Side-chain recognition between a minibinder and a TIGR04540 family protein

Target, a TIGR04540 family protein from Eubacteriales (possibly one domain of it): MNILKNPTTVKSLAAQIIKACDSYIGLKMPEKQLKELITYYASQHGEKLFSHNGLNPTIQNRIGKKRSELVNIMLLGFQTKLWG

Starting minibinder, 76 residues: SRAIEREVRLYSRKVVRALVAKGLTEEEAKALTSWAMAMVRGSARSAGQVRSKLRDALTKLMGKKSVVDEIMRMID

This is the structural model for those sequences.
């Protein structure tokens, strides 16, 4: 599974997210690995991943509604650590 | 704006440290901070608004006022 850790464009980042999400849905990637990858993208490529209203609309459009929801679910996981 | 971006960078460092102190890994803290600051950049119209817009963004992302209040105290 060849997923770029450091895509240089929003289009390329969206392509990697599609690949990762599809691998998870197809049971080829465990949930922990998807969470780690999405967290890494948010940490290192936040300027590409996010816009002022949440996920970058260009990414949402390219990856689709279902994968966008999955990305949001993966990112919300660390909220519960803050709640105790 | 350069002034807004400077304030965002200063607050980002403080928020990351506060979140790590609350139990997140550095990567998780940077991820959440990056998300919050995207909202701040979209809503702040001056450097003076950055703190209040950060509070609003964290409230939306964390959903728990007591946690947001504590983070804001840690970065003041």
């Amino acid at each position: 599974m060849n997923i770029l850790k450091n895509p240089t464009t929003v289009k390329s980042l969206a392509a990697q997210i599609i690949k990762a999400c599809d691998s998870y849905i197809g049971l080829k990637m465990p949930e922990k690995q998807l969470k780690e990858l999405i967290t890494y993208y948010a940490s290192q490529h936040g300027e590409k991943l996010f816009s002022h209203n949440g996920l970058n609309p260009t990414i949402q459009n390219r990856i689709g509604k279902k994968r966008s929801e999955l990305v949001n679910i993966m990112l919300l996981g660390f909220q519960t650590k803050l709640w105790g | 704006s350069r002034a807004i971006e400077r304030e965002v960078r200063l607050y980002s460092r403080k928020v990351v440290r506060a979140l790590v102190a609350k139990g997140l890994t550095e990567e998780e803290a940077k991820a959440l901070t990056s998300w919050a600051m995207a909202m701040v950049r979209g809503s702040a119209r001056s450097a003076g608004q950055v703190r209040s817009k950060l509070r609003d963004a964290l409230t939306k992302l964390m959903g728990k006022k007591s946690v947001v209040d504590e983070i804001m105290r840690m970065i003041d």

The site comprised two helical stretches of the target, around T39 to G46 and N72 to W83, and a loop carrying F50 and H52. The first stretch offered polar groups such as S43, while the second was rich in leucines and aromatic rings. All structures and outcomes described here came from computation, and none was measured experimentally.

1. The first round combined A38Q and K64M. Binder A38 had grazed target F50, S51 and H52, and K64 had rested on target W83. The result was a predicted loss. Q38 met target F50 and M64 stayed on W83, but binder S34 lost F50, perhaps displaced by the glutamine. Neither edit was tested alone.

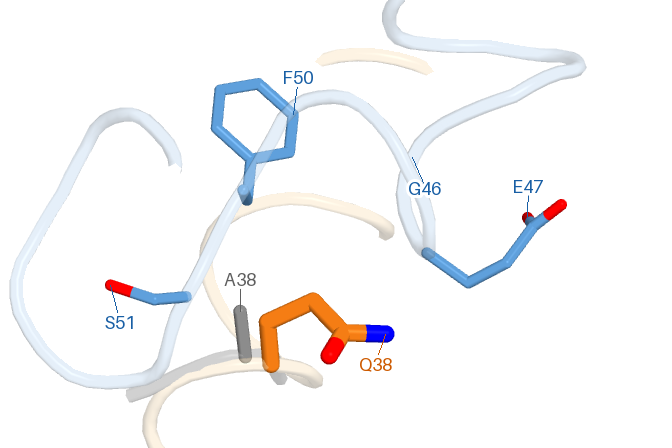
A38Q beside target F50 and S51, with the old side chain gray, the new one orange and target residues blue. Here and below, any dashes link polar atoms that lie close in one sampled model; the text follows the consensus of the predictions, so the two can differ.

2. E27D shortened a side chain in binder helix 2 that had lain against target T39 and Y40. The modelled interaction got stronger, and this variant became the current lead. D27 hydrogen-bonded to target S43, which binder A31 no longer touched. The shorter chain probably placed its carboxylate better for the serine.

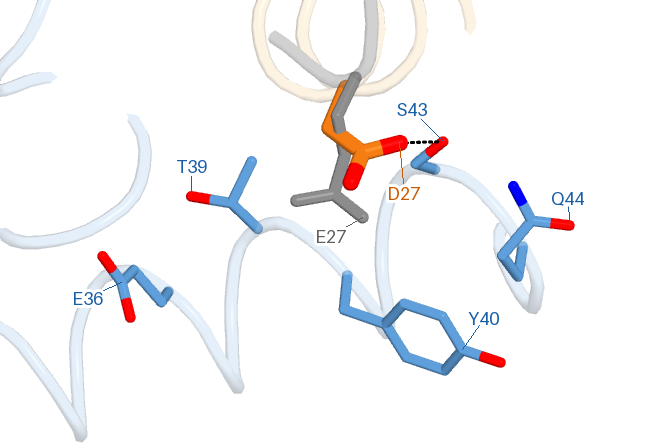
E27D with target T39, Y40 and S43.

3. E28S and L32M came together in helix 2. Binder E28 had touched target F78 and formed a salt bridge with K81, while L32 had no steady partner in this lead. Computed binding went down sharply. No reliable bound arrangement emerged, so loss of the charge pair was only a plausible cause.

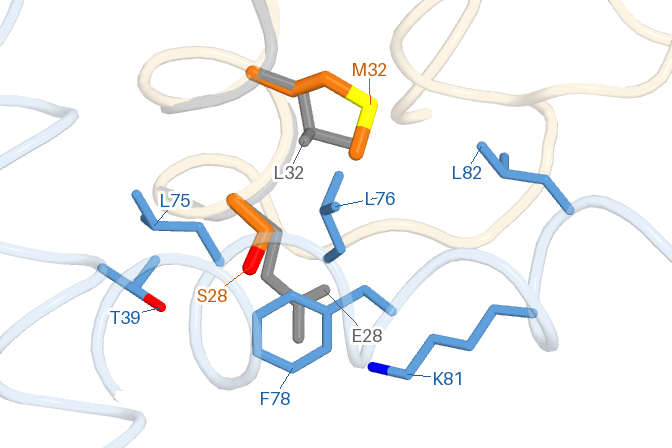
E28S and L32M, laid onto the earlier design's pose, near target F78 and K81.

4. G42S added a side chain where binder helix 2 had only brushed target H52. It was predicted to be harmful. S42 pressed against H52, and binder M39 gained a backbone hydrogen bond with H52 and contact with target N53. These additions did not explain the loss.

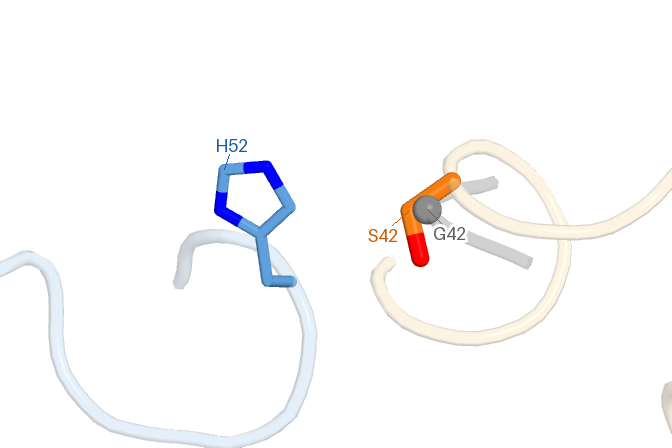
G42S beside target H52.

5. W35N was paired with K64N. Binder W35 had sat among target F50, N72, L75 and L76, and K64 against W83. A large predicted loss followed, and the binder could not be placed with confidence. A small polar amide probably could not cover the hydrophobic patch as the indole had, although K64N may have contributed.

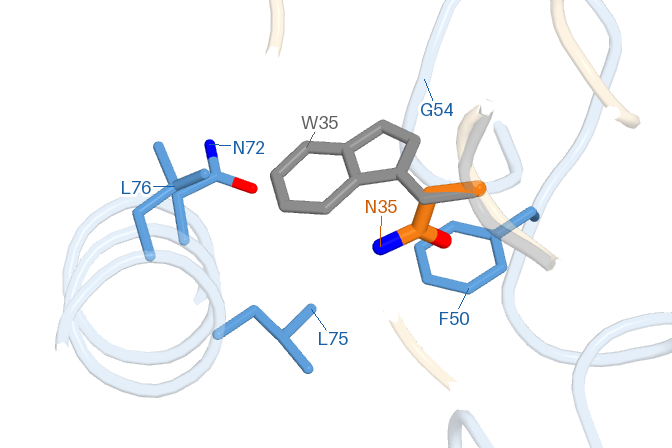
W35N, laid onto the earlier design's pose, among target F50, N72, L75 and L76.

6. M39K and I75V altered a binder methionine that skimmed target S51 and H52 and a helix 4 isoleucine with no lasting target contact. The pair was predicted to be harmless but was not retained. K39 only brushed target H52 and G54, and V75 remained unengaged, suggesting that both positions were peripheral.

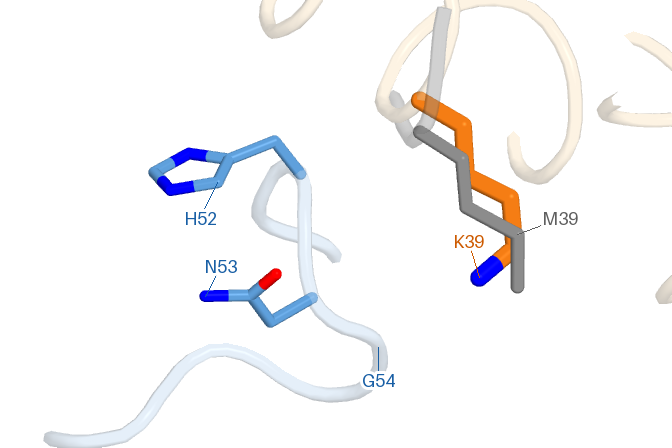
M39K near target H52, N53 and G54.

7. L19W enlarged a residue of binder helix 1 that leaned on target L82. The modelled interaction got weaker. W19 still met L82, and binder M62 gained contact with target Q79, but M62 lost its backbone hydrogen bond to W83 and binder V67 left L82. The bulky ring probably disturbed its neighbours.

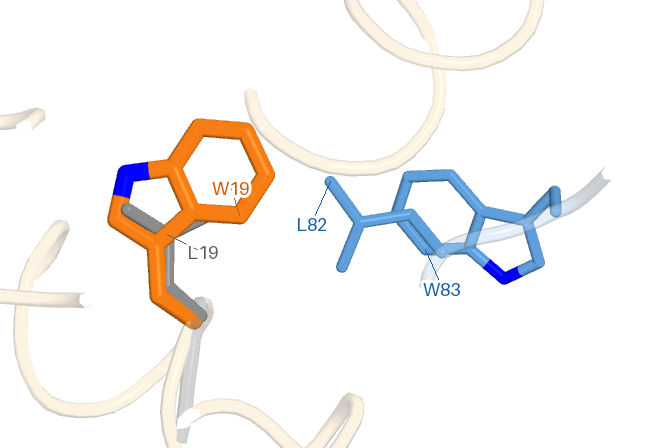
L19W with target L82 and W83.

8. L61W changed a residue of binder helix 3 whose backbone hydrogen-bonded to target Q79. Computed binding went down. W61 kept that bond and added packing against target F78 and Q79, but binder W35 lost target L75 and L76. The new contacts apparently came at the expense of more useful ones.

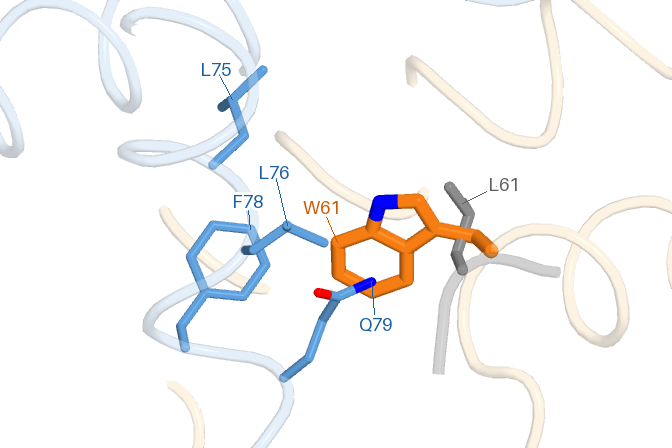
L61W with target L75, L76, F78 and Q79.

9. S34N lengthened a residue of binder helix 2 that rested on target F50. This was a predicted gain and was carried forward. N34 kept F50, reached target G46 and hydrogen-bonded to the backbone of target A42 and S43. Its amide likely satisfied main-chain groups beyond the reach of serine.

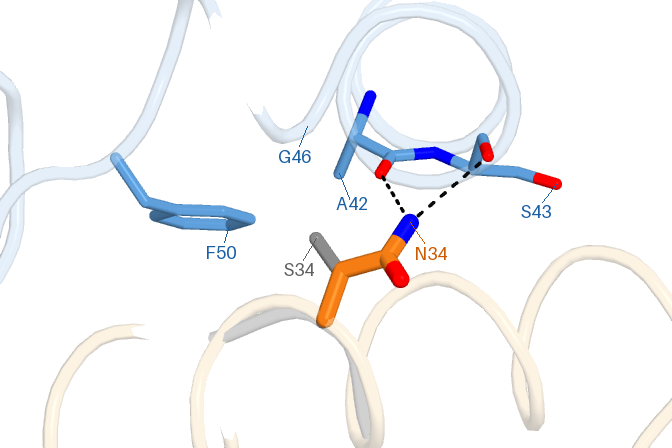
S34N with target A42, S43, G46 and F50.

10. K30S and K64W replaced two binder lysines. K30 had touched target S43, while K64 had lain on target W83 and hydrogen-bonded to its backbone. Together they were predicted to be damaging. S30 bonded to S43, but binder D27 lost its own bond there, suggesting competition. W64 found no steady partner, binder M62 lost its bond to W83, and N34 left target G46. Either edit could have been responsible.

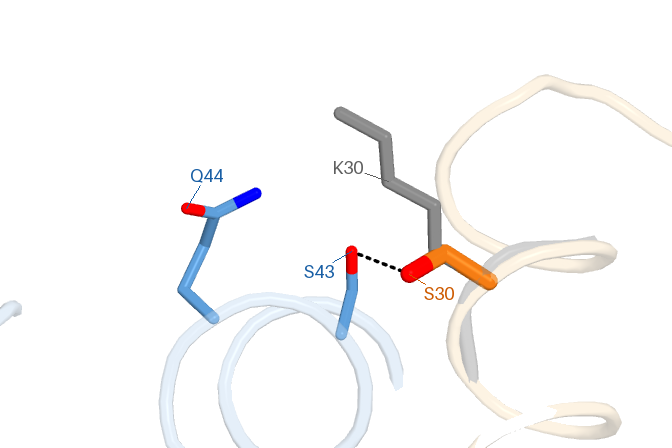
K30S beside target S43 and Q44.

11. D27N removed the charge from the binder residue hydrogen-bonded to target S43. Computed binding was essentially unchanged, and the current lead kept D27. N27 made the same bond, although binder N34 lost target G46. Length and hydrogen bonding seemed to matter more here than charge.

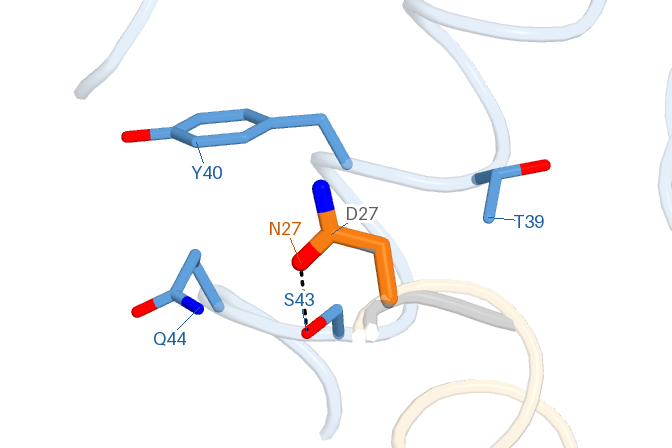
D27N with target T39, Y40 and S43.

12. N34R and W35V changed adjacent binder residues. N34 had bonded to the target backbone at A42 and S43, and W35 had covered target F50, L75 and L76. The predicted loss was large, and no dependable pose was found. Arginine was probably too long to reproduce the amide's bonds and valine too small to span the patch, but their effects were not separated.

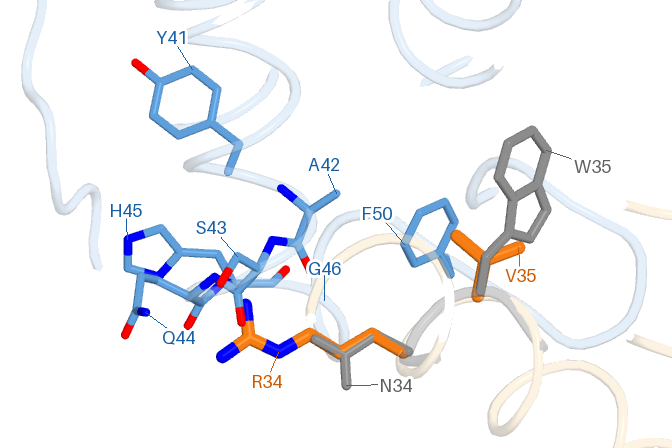
N34R and W35V, laid onto the earlier design's pose, near target A42, S43 and F50.

13. L32A accompanied M62I. In the current lead, binder L32 touched target F78, while M62 lay on target L82 and made a backbone hydrogen bond to W83. Computed binding went up, and both edits were kept. A32 and I62 preserved those contacts, binder E28 shifted its packing from target F78 to K81, and N34 lost target G46. The smaller alanine may have let helix 2 settle more comfortably, though this round alone could not assign credit.

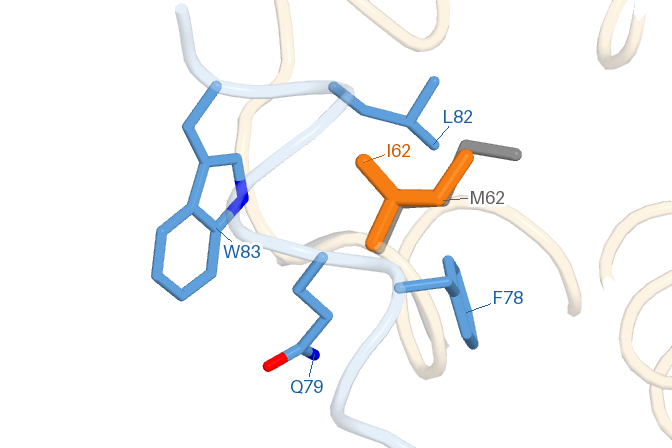
M62I with target F78, L82 and W83.

14. W35V and A38L redistributed bulk along binder helix 2, where W35 had covered target F50, L75 and L76 and A38 had grazed the target loop. The modelled interaction got much weaker. V35 retained only F50, and L38 met F50 and S51. Binder A31 gained target S43, but L24 lost target K81 and N34 lost F50. Added contact with the loop apparently could not replace coverage of the target leucines.

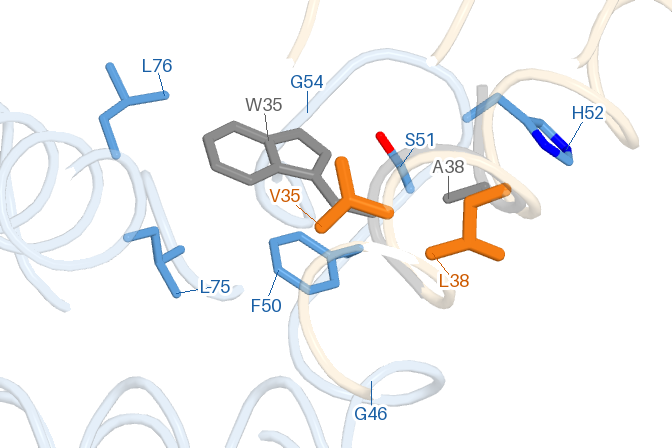
W35V and A38L with target F50, S51, L75 and L76.

15. K30R exchanged one basic binder residue for another against target S43. It was predicted to be tolerated, without advantage, and K30 stayed. R30 made the same contact, so the guanidinium group seemed to find nothing extra.

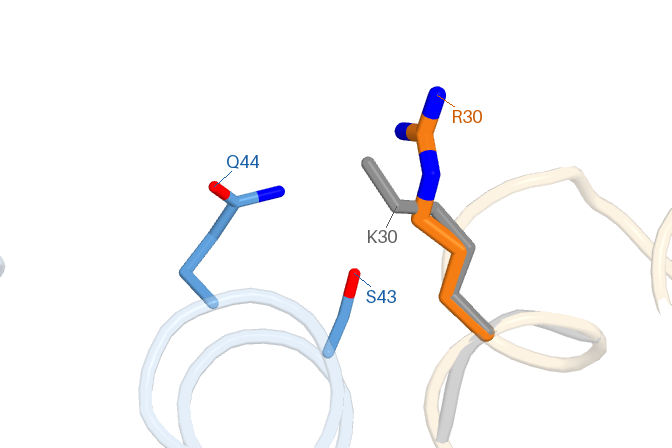
K30R beside target S43 and Q44.

16. E28K reversed the charge of the binder residue that touched target T39 and formed the salt bridge with K81. Computed binding fell steeply. K28 merely grazed T39, binder D27 lost target S43 and L24 lost F78, while binder A31 and W35 picked up F78. Repulsion from target K81 probably shifted the helix.

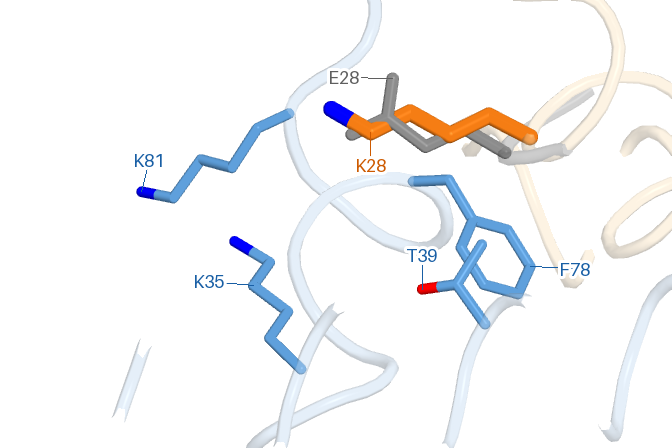
E28K with target K35, T39, F78 and K81.

17. I62H put a polar ring where the binder isoleucine had rested on target L82 and bonded through its backbone to W83. The edit was predicted to be harmful. H62 touched both residues but lost the hydrogen bond, while binder E28 gained target F78 and A38 gained F50. An imidazole likely suited this nonpolar corner less well.

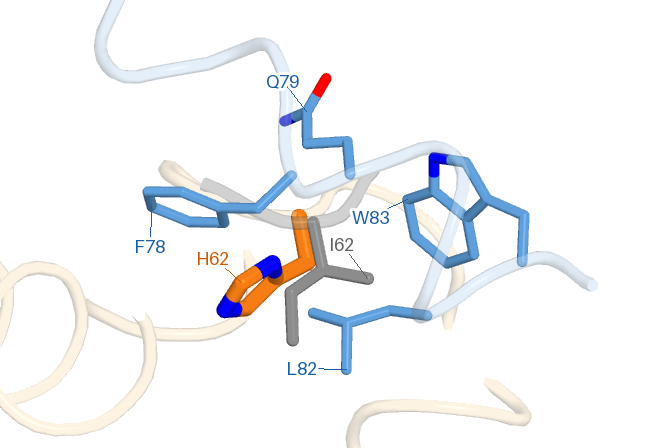
I62H with target F78, L82 and W83.

18. I62M restored methionine in place of the same isoleucine, next to target L82 and W83. The modelled interaction held steady, and I62 remained. M62 kept the backbone bond and leaned on target F78 instead of L82, and binder E28 also regained F78. This near equivalence suggested that L32A had supplied most of the predicted gain in round 13.

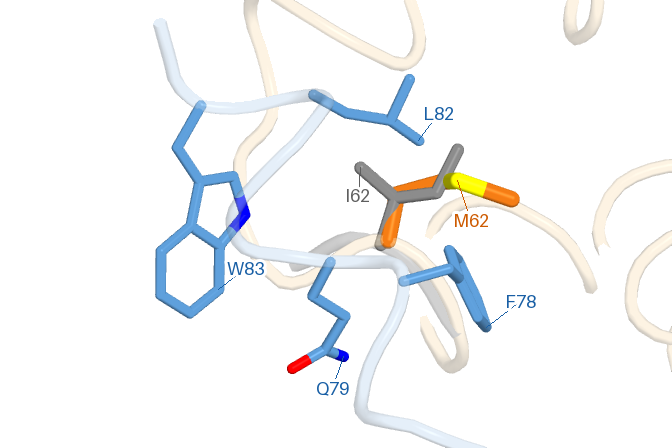
I62M with target F78, Q79, L82 and W83.

The best design was that of round 13, carrying E27D, L32A, S34N and M62I. Its predicted binding was far better than that of the start, and its interface was modelled with confidence.

Final sequence: SRAIEREVRLYSRKVVRALVAKGLTEDEAKAATNWAMAMVRGSARSAGQVRSKLRDALTKLIGKKSVVDEIMRMID

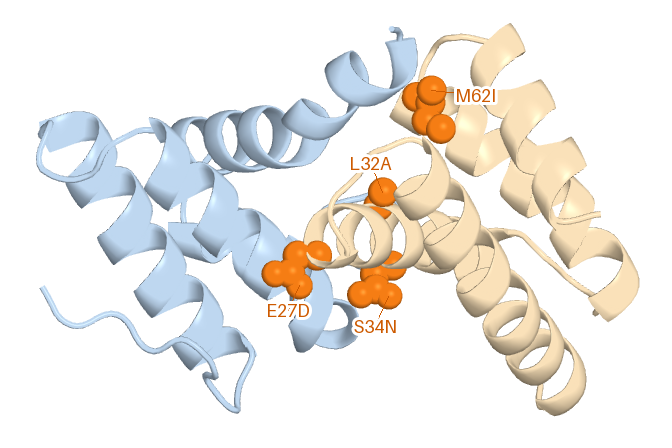
The whole final complex, with the target pale blue, the binder pale orange and side chains that differ from the start as orange spheres.

The predictions favor a binder with a large aromatic residue at position 35, covering target F50, L75 and L76, and an acid at 28, paired with target K81. Every variant that replaced either suffered a large predicted loss, although W35 was never changed alone. Around target A42 and S43, they favor short hydrogen-bonding side chains: aspartate or asparagine at binder position 27 and asparagine at 34, with lysine or arginine at 30.

Against target F78, L82 and W83, they favor nonpolar binder residues of modest size: alanine at 32, leucine at 19 and 61, and isoleucine or methionine at 62, with the backbone bonds to target Q79 and W83 intact. Binder K64 is prudently kept, though it too was changed only in pairs. The substitutions to avoid are a positive charge at 28, a small residue at 35, tryptophan at 19 or 61, serine at 42 and histidine at 62.